# Designing a minibinder for a Saprospira anti-sigma factor antagonist

Target, the anti-sigma factor antagonist from Saprospira: MTFQLEQQDEICILELDDLWNPEENQSIIQEVERLIAQGQRLFLIDLGQMQFMNSSGLAFLISILTRARSAGGELALCRISPKIEQLLLMTRLRSTFEVADSREEALNILQALTKN

Starting minibinder: MSPEERYNRYVIREIRRLIRELKRATDLAEKKRVIRRYEPRLRRLLEGLPNLLDEIKRAADVYFDQYDKFDNEDAFEIFLAFFEIVLDFLEQQQ

Predicted starting complex, target first:
Amino acid sequence: MTFQLEQQDEICILELDDLWNPEENQSIIQEVERLIAQGQRLFLIDLGQMQFMNSSGLAFLISILTRARSAGGELALCRISPKIEQLLLMTRLRSTFEVADSREEALNILQALTKN
Amino acid sequence: MSPEERYNRYVIREIRRLIRELKRATDLAEKKRVIRRYEPRLRRLLEGLPNLLDEIKRAADVYFDQYDKFDNEDAFEIFLAFFEIVLDFLEQQQ
């Protein structure tokens, strides 16, 4: 299972278990672009099934963040592993992302943006 | 090809060259010399990218401010990992 998509309260939730294949990553980016064209603005990526990530995976997260913010929305991450958090800290990218410990917390962060 | 696409390809080419040369360098002094050669141009090129997040531009500036003080291989591996992320991001924009 490489990719699962669902909708909740104007939030698109992506549960991903692997971001090592650049071609598969591009396919997901294209689907996100399609959703944005249809009005989607808020994205949650649940990384609870992923223990580590390479540079292509981090670039993917940045690509989704950039597209969401360009559309006036936001991206939140949840359930990042200690190894992924360490990589974000080491590369100085941790503060770039909204990160939550749970899916519920991430949803609350994004839902607060819809009330403004 | 639009001017923005031409600019992006030039930045991609320059970052790719930096990464290649940094990987070929065998000691800390040579690695610093490689980075010093690219620093002024890459600072300007990254600033000129409208679609690169400000947070990432600021992170690049920190790396360029600090590489002269790096004293171990791990610091250069982190530098390299950061620019590999930027390169992959720019290539995904095309």

Every structure and effect described here is a computer prediction, not a measurement.

## Mutant 1

Q: Binder Ile56 rests on target Ile62, and binder Phe89 on target Ile62, Ser63 and Thr66. Is swapping isoleucine 56 to tyrosine and phenylalanine 89 to isoleucine harmful or helpful?

A: Very harmful, apparently: no reliable complex is predicted. Tyrosine may crowd target Ile62, or losing the phenylalanine ring may leave a gap.

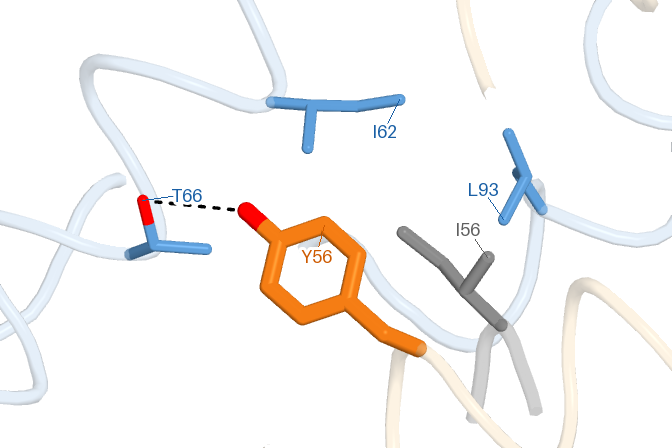
Isoleucine 56 to tyrosine near target Ile62, Thr66 and Leu93, with the old side chain gray, the new one orange and target residues blue. In every panel, a dashed line is a polar contact in that particular model; the text follows the consensus of the predictions, so the two can differ.

## Mutant 2

Q: Binder Leu53, in a loop, touches target Leu65, while binder Ile85 sits against target Ser55, Leu58, Thr91 and Leu93. Is leucine 53 to methionine with isoleucine 85 to tyrosine better, worse or a tie?

A: Far worse, with no dependable pose predicted. Methionine is a mild change, so the likelier culprit is a ring too large for the space at 85.

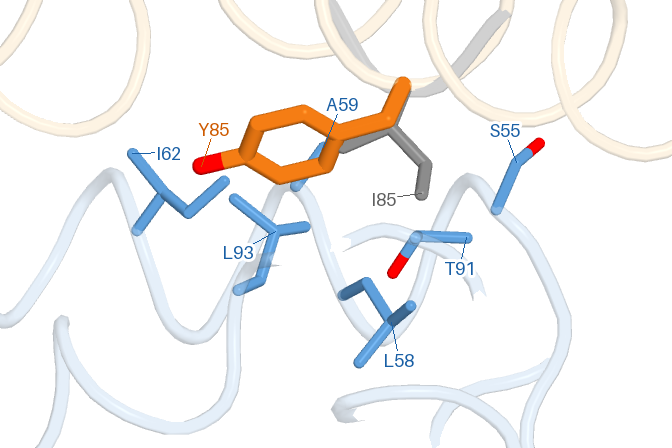
Isoleucine 85 to tyrosine, overlaid on the earlier pose, near target Ser55, Leu58, Thr91 and Leu93.

## Mutant 3

Q: Binder Ile85 and Phe89 cover target Leu58 and Ile62, respectively. How do isoleucine 85 to glutamate and phenylalanine 89 to threonine affect binding strength?

A: Predicted strength drops sharply, and placement becomes uncertain. Burying a charge beside leucines while removing a hydrophobic ring is probably costly.

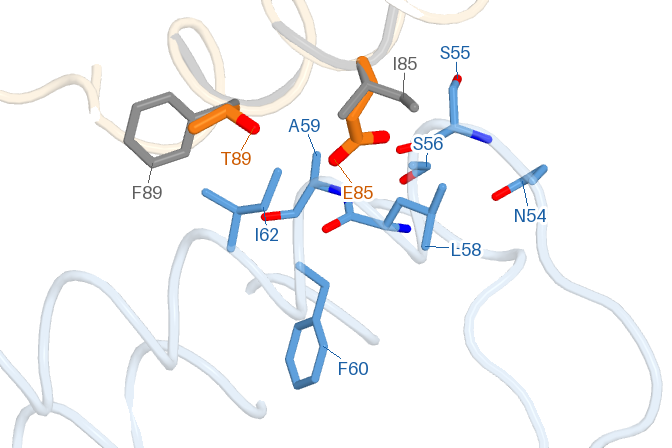
Isoleucine 85 to glutamate and phenylalanine 89 to threonine, overlaid on the earlier pose, near target Leu58, Ala59 and Ile62.

## Mutant 4

Q: Binder Ala81 grazes target Thr91, and binder Asp88 hydrogen-bonds to target Ser55 and the Ser56 backbone. Do alanine 81 to isoleucine and aspartate 88 to glycine make a better or worse binder?

A: A much better one, as modelled, and it becomes the current lead. Ile81 lightly touches target Ser55, Leu87 and Thr91, while Gly88 only brushes Ala59. Filling space at 81 or removing a partly buried charge at 88 could outweigh the lost hydrogen bonds.

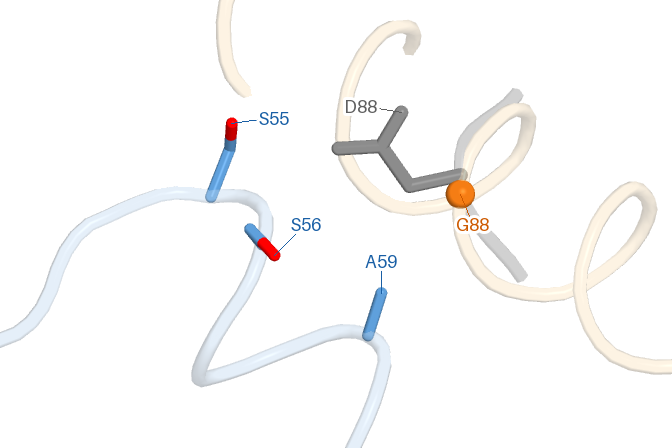
Aspartate 88 to glycine beside target Ser55, Ser56 and Ala59.

## Mutant 5

Q: Binder Glu55 forms a salt bridge with target Arg69 and touches Thr96; binder Gly88 skims target Ala59. Do glutamate 55 to threonine and glycine 88 to tryptophan hurt or help?

A: They hurt badly in the prediction. Thr55 trades the salt bridge for a hydrogen bond to target Thr96, and Trp88 leans on target Pro22 and Ser56. The lost charge pair or the added bulk may be responsible.

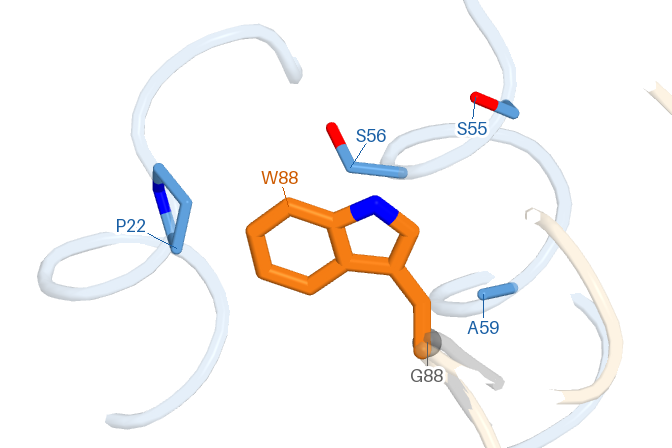
Glycine 88 to tryptophan near target Pro22, Ser55, Ser56 and Ala59.

## Mutant 6

Q: Binder Ile81 lies loosely by target Leu87, and binder Ile85 contacts target Ser55, Leu58, Ala59, Thr91 and Leu93. Better, worse or tie for isoleucine 81 to proline plus isoleucine 85 to valine?

A: Much worse, by prediction. Pro81 meets target Met90, Val85 loses target Thr91 and Leu93, and binder Tyr63 loses its hydrogen bond to the target's Thr91 backbone. Proline probably distorts the binder's fourth helix, which carries both swaps.

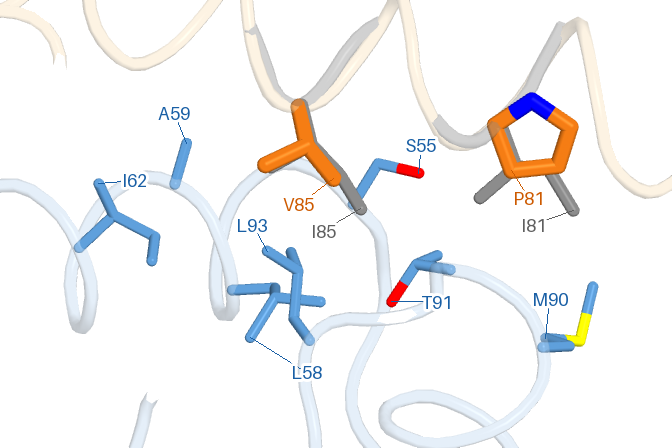
Isoleucine 81 to proline and isoleucine 85 to valine near target Leu58, Met90, Thr91 and Leu93.

## Mutant 7

Q: Binder loop residue Asn51 just reaches target Thr66, and binder Ile85 spans target Leu58 and Leu93. What do asparagine 51 to glutamine and isoleucine 85 to valine do to binding strength?

A: Predicted strength is about unchanged, so the current lead stays. Gln51 remains peripheral, and Val85 keeps target Ser55, Leu58 and Ala59. Valine seems tolerated, which points to proline as the previous mutant's problem.

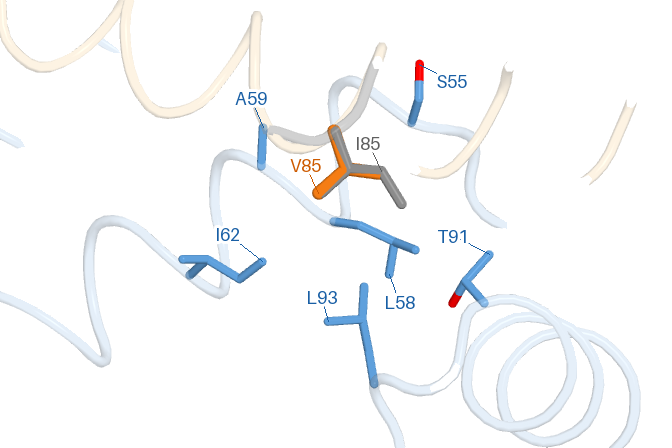
Isoleucine 85 to valine among target Ser55, Leu58, Ala59 and Leu93.

## Mutant 8

Q: Binder Tyr63 hydrogen-bonds to the target's Thr91 backbone and lies against its loop residue Arg92; binder Gly88 hardly meets target Ala59. Could you assess tyrosine 63 to phenylalanine with glycine 88 to isoleucine?

A: This is a better binder in the model, and both swaps enter the current lead. Phe63 nestles against target Thr91 and Arg92, and Ile88 covers target Ser55, Ser56 and Ala59. Nonpolar packing at either site may more than replace the hydrogen bond.

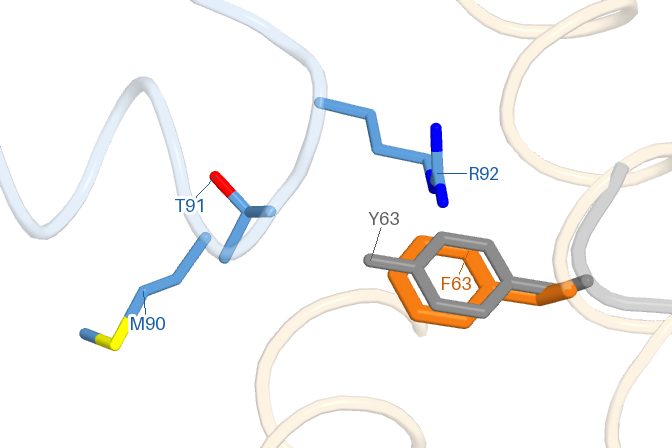
Tyrosine 63 to phenylalanine beside target Met90, Thr91 and Arg92.

## Mutant 9

Q: Binder Ile81 brushes target Ser55, Leu87 and Thr91, next to binder Ile85 on target Leu58 and Leu93. Are isoleucine 81 to alanine and isoleucine 85 to valine harmful or helpful?

A: Strongly harmful, the prediction suggests. Ala81 touches only target Ser55, Val85 shifts toward target Ile62, and binder Gln66 loses its hydrogen bond to target Arg92. Since valine was tolerated in mutant 7, position 81 probably matters more than its light contacts imply.

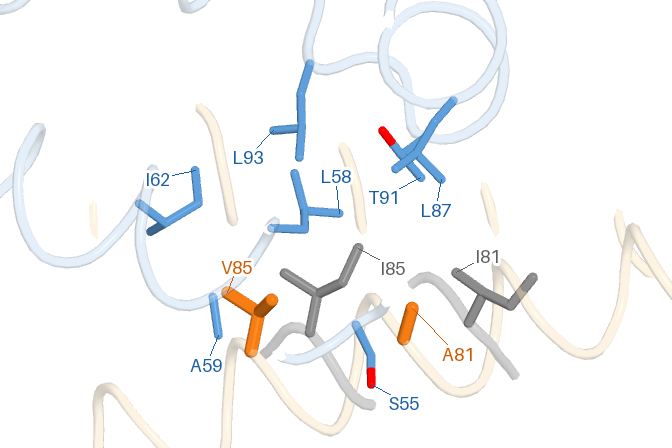
Isoleucine 81 to alanine and isoleucine 85 to valine near target Ser55, Leu58, Ile62 and Leu87.

## Mutant 10

Q: Binder Phe63 lies on target Thr91 and Arg92, and binder Ile88 on target Ser55, Ser56 and Ala59. How would you tag phenylalanine 63 to tyrosine with isoleucine 88 to glutamine: better, worse or tie?

A: Worse, as computed. Tyr63 hydrogen-bonds to the target backbone at Met90 and Thr91, and Gln88 to target Ser55 and the Ser56 backbone. These bonds may not repay the cost of stripping water from polar groups.

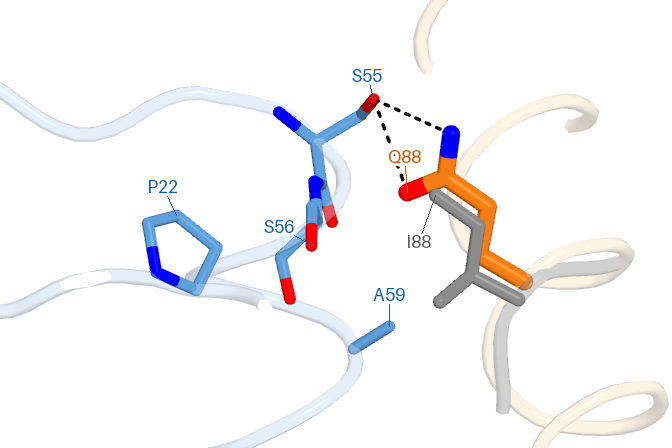
Isoleucine 88 to glutamine near target Ser55, Ser56 and Ala59.

## Mutant 11

Q: Binder Tyr7, in the first helix, has no steady contact, whereas binder Ile88 covers target Ser55, Ser56 and Ala59. What is the impact of tyrosine 7 to aspartate and isoleucine 88 to glycine?

A: Predicted binding hardly moves, and neither swap is kept. Asp7 also stays off the target, and Gly88 only skims Ala59. Ile88 thus looks dispensable, suggesting that Phe63 drove the gain in mutant 8.

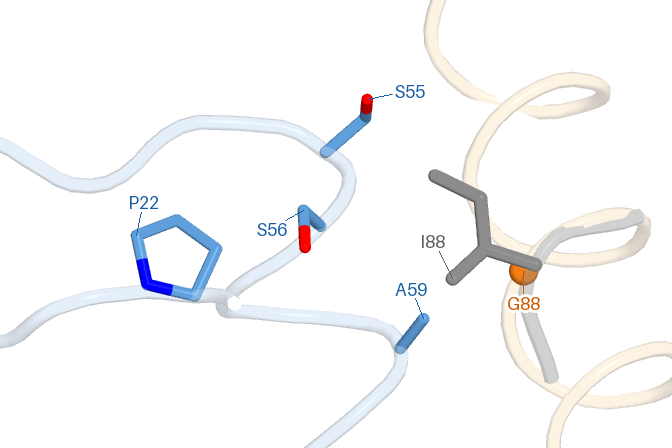
Isoleucine 88 to glycine near target Pro22, Ser55, Ser56 and Ala59.

## Mutant 12

Q: Binder Ala59 grazes target Thr91 and Arg92, and binder Val62 presses on that arginine. Do alanine 59 to arginine and valine 62 to glutamate give a better or worse binder?

A: A worse one is predicted. Glu62 gains a salt bridge with target Arg92, but Arg59 lies against the same residue, and binder Glu55 loses target Thr96. The adjacent positive charges may offset the new pairing.

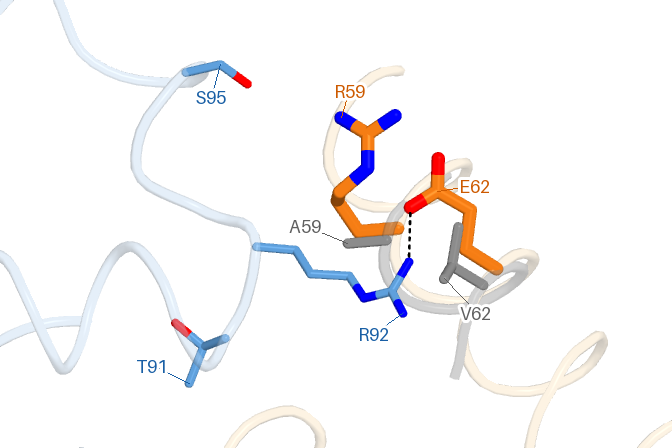
Alanine 59 to arginine and valine 62 to glutamate around target Thr91, Arg92 and Ser95.

## Mutant 13

Q: Binder Ile56 contacts target Ile62, and binder Phe63 contacts target Thr91 and Arg92. Is changing isoleucine 56 to leucine and phenylalanine 63 to leucine harmful or helpful?

A: Harmful, according to the model. Leu56 adds target Leu93, but binder Ile85 loses it, and Leu63 scarcely reaches target Arg92. Leucine may be a poor substitute for a flat ring against that loop.

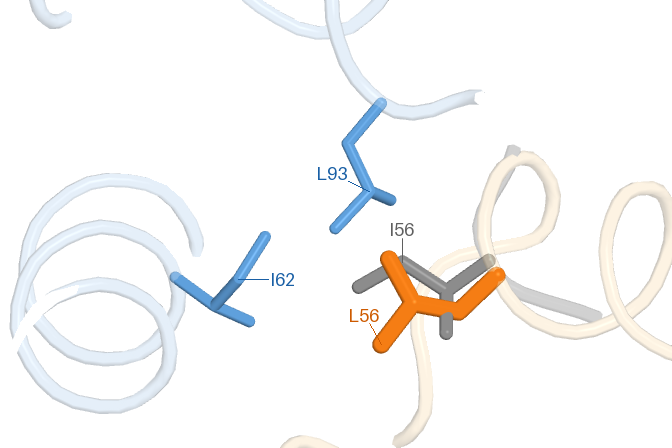
Isoleucine 56 to leucine beside target Ile62 and Leu93.

## Mutant 14

Q: Binder Ile81 lightly meets target Ser55, Leu87 and Thr91; binder Phe89 covers target Ile62, Ser63 and Thr66. Better, worse or tie for isoleucine 81 to valine and phenylalanine 89 to tyrosine?

A: A predicted tie, leaving the current lead in place. Val81 keeps the same neighbors, and Tyr89 retains target Ile62 and Ser63 but not Thr66. Preserving a branched side chain and a ring seems sufficient.

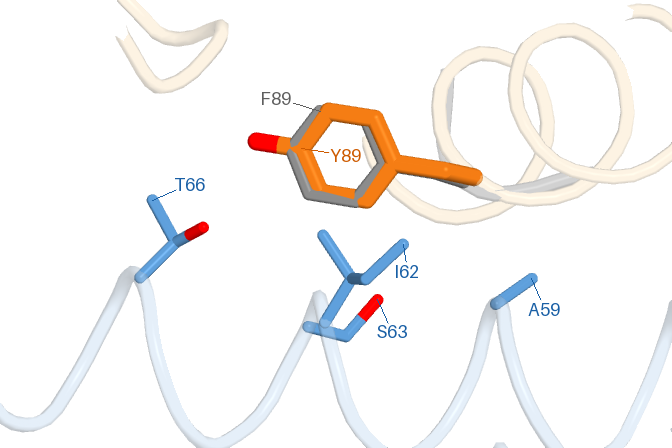
Phenylalanine 89 to tyrosine near target Ile62, Ser63 and Thr66.

## Mutant 15

Q: Binder Ile85 sits among target Leu58, Ala59 and Leu93, and binder Gln93 hydrogen-bonds to target Arg67. How does binding respond to isoleucine 85 to histidine and glutamine 93 to phenylalanine?

A: Predicted strength falls steeply, with no trustworthy pose. Like tyrosine, histidine probably fits poorly at 85, though the swap at 93 may contribute.

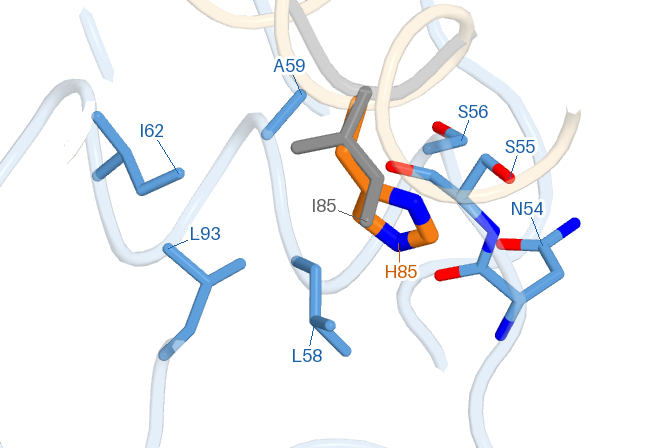
Isoleucine 85 to histidine, overlaid on the earlier pose, near target Leu58, Ala59, Ile62 and Leu93.

## Mutant 16

Q: Binder Ile85 touches target Ser55, Leu58, Ala59, Thr91 and Leu93. Binder Gln92 rests on target Gln26 and Ile29 and hydrogen-bonds to Ser63. Do isoleucine 85 to threonine and glutamine 92 to glutamate yield a better or worse binder?

A: A better one, by prediction, and both swaps are kept. Thr85 retains target Leu58 and Ala59, while binder Ile78 gains target Thr91 and binder Ile81 settles onto target Leu87. Glu92 keeps the hydrogen bond and adds a salt bridge with target Arg67, despite the like charge of target Glu33 nearby. Either the charge pair or the closer seating could explain the gain.

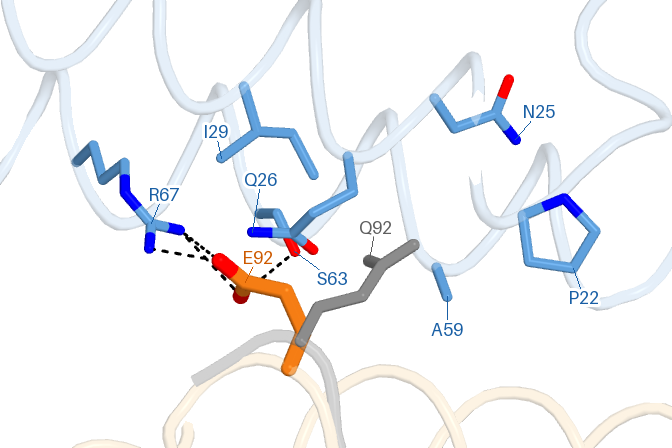
Glutamine 92 to glutamate near target Gln26, Ile29, Ser63 and Arg67.

## What does this target want from a binder?

Mutant 16 is the best design overall, predicted to bind far better than the start: MSPEERYNRYVIREIRRLIRELKRATDLAEKKRVIRRYEPRLRRLLEGLPNLLDEIKRAADVFFDQYDKFDNEDAFEIFLIFFETVLIFLEEQQ

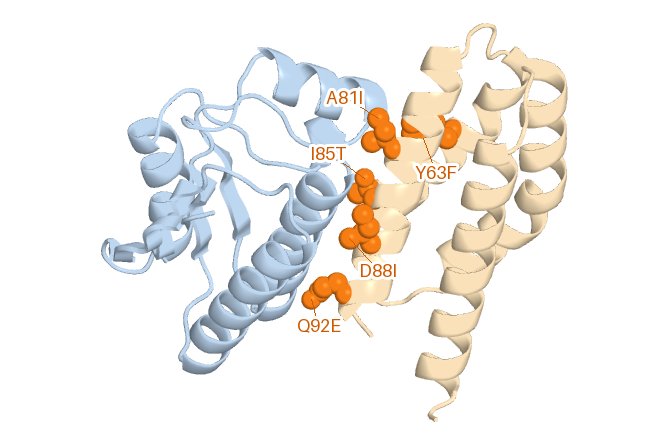
The final complex, with the target pale blue, the binder pale orange and side chains that differ from the start as orange spheres.

The predictions favor nonpolar packing from the binder's third and fourth helices. Position 81 suits isoleucine or valine near target Leu87. Position 85 suits a compact, beta-branched residue (isoleucine, valine or threonine) against target Leu58 and Ala59. Phenylalanine is favored at 63, against target Thr91 and Arg92, and an aromatic ring at 89, over target Ile62. At the edges, the best design pairs binder Glu55 and Glu92 with target Arg69 and Arg67, while position 88 accepts glycine or isoleucine.

Because the swaps come in pairs, the cautions are inferences: avoid rings or charge at 85, alanine or proline at 81, tryptophan at 88, and arginine beside target Arg92. Extra hydrogen bonds from 63 and 88 bring no predicted advantage.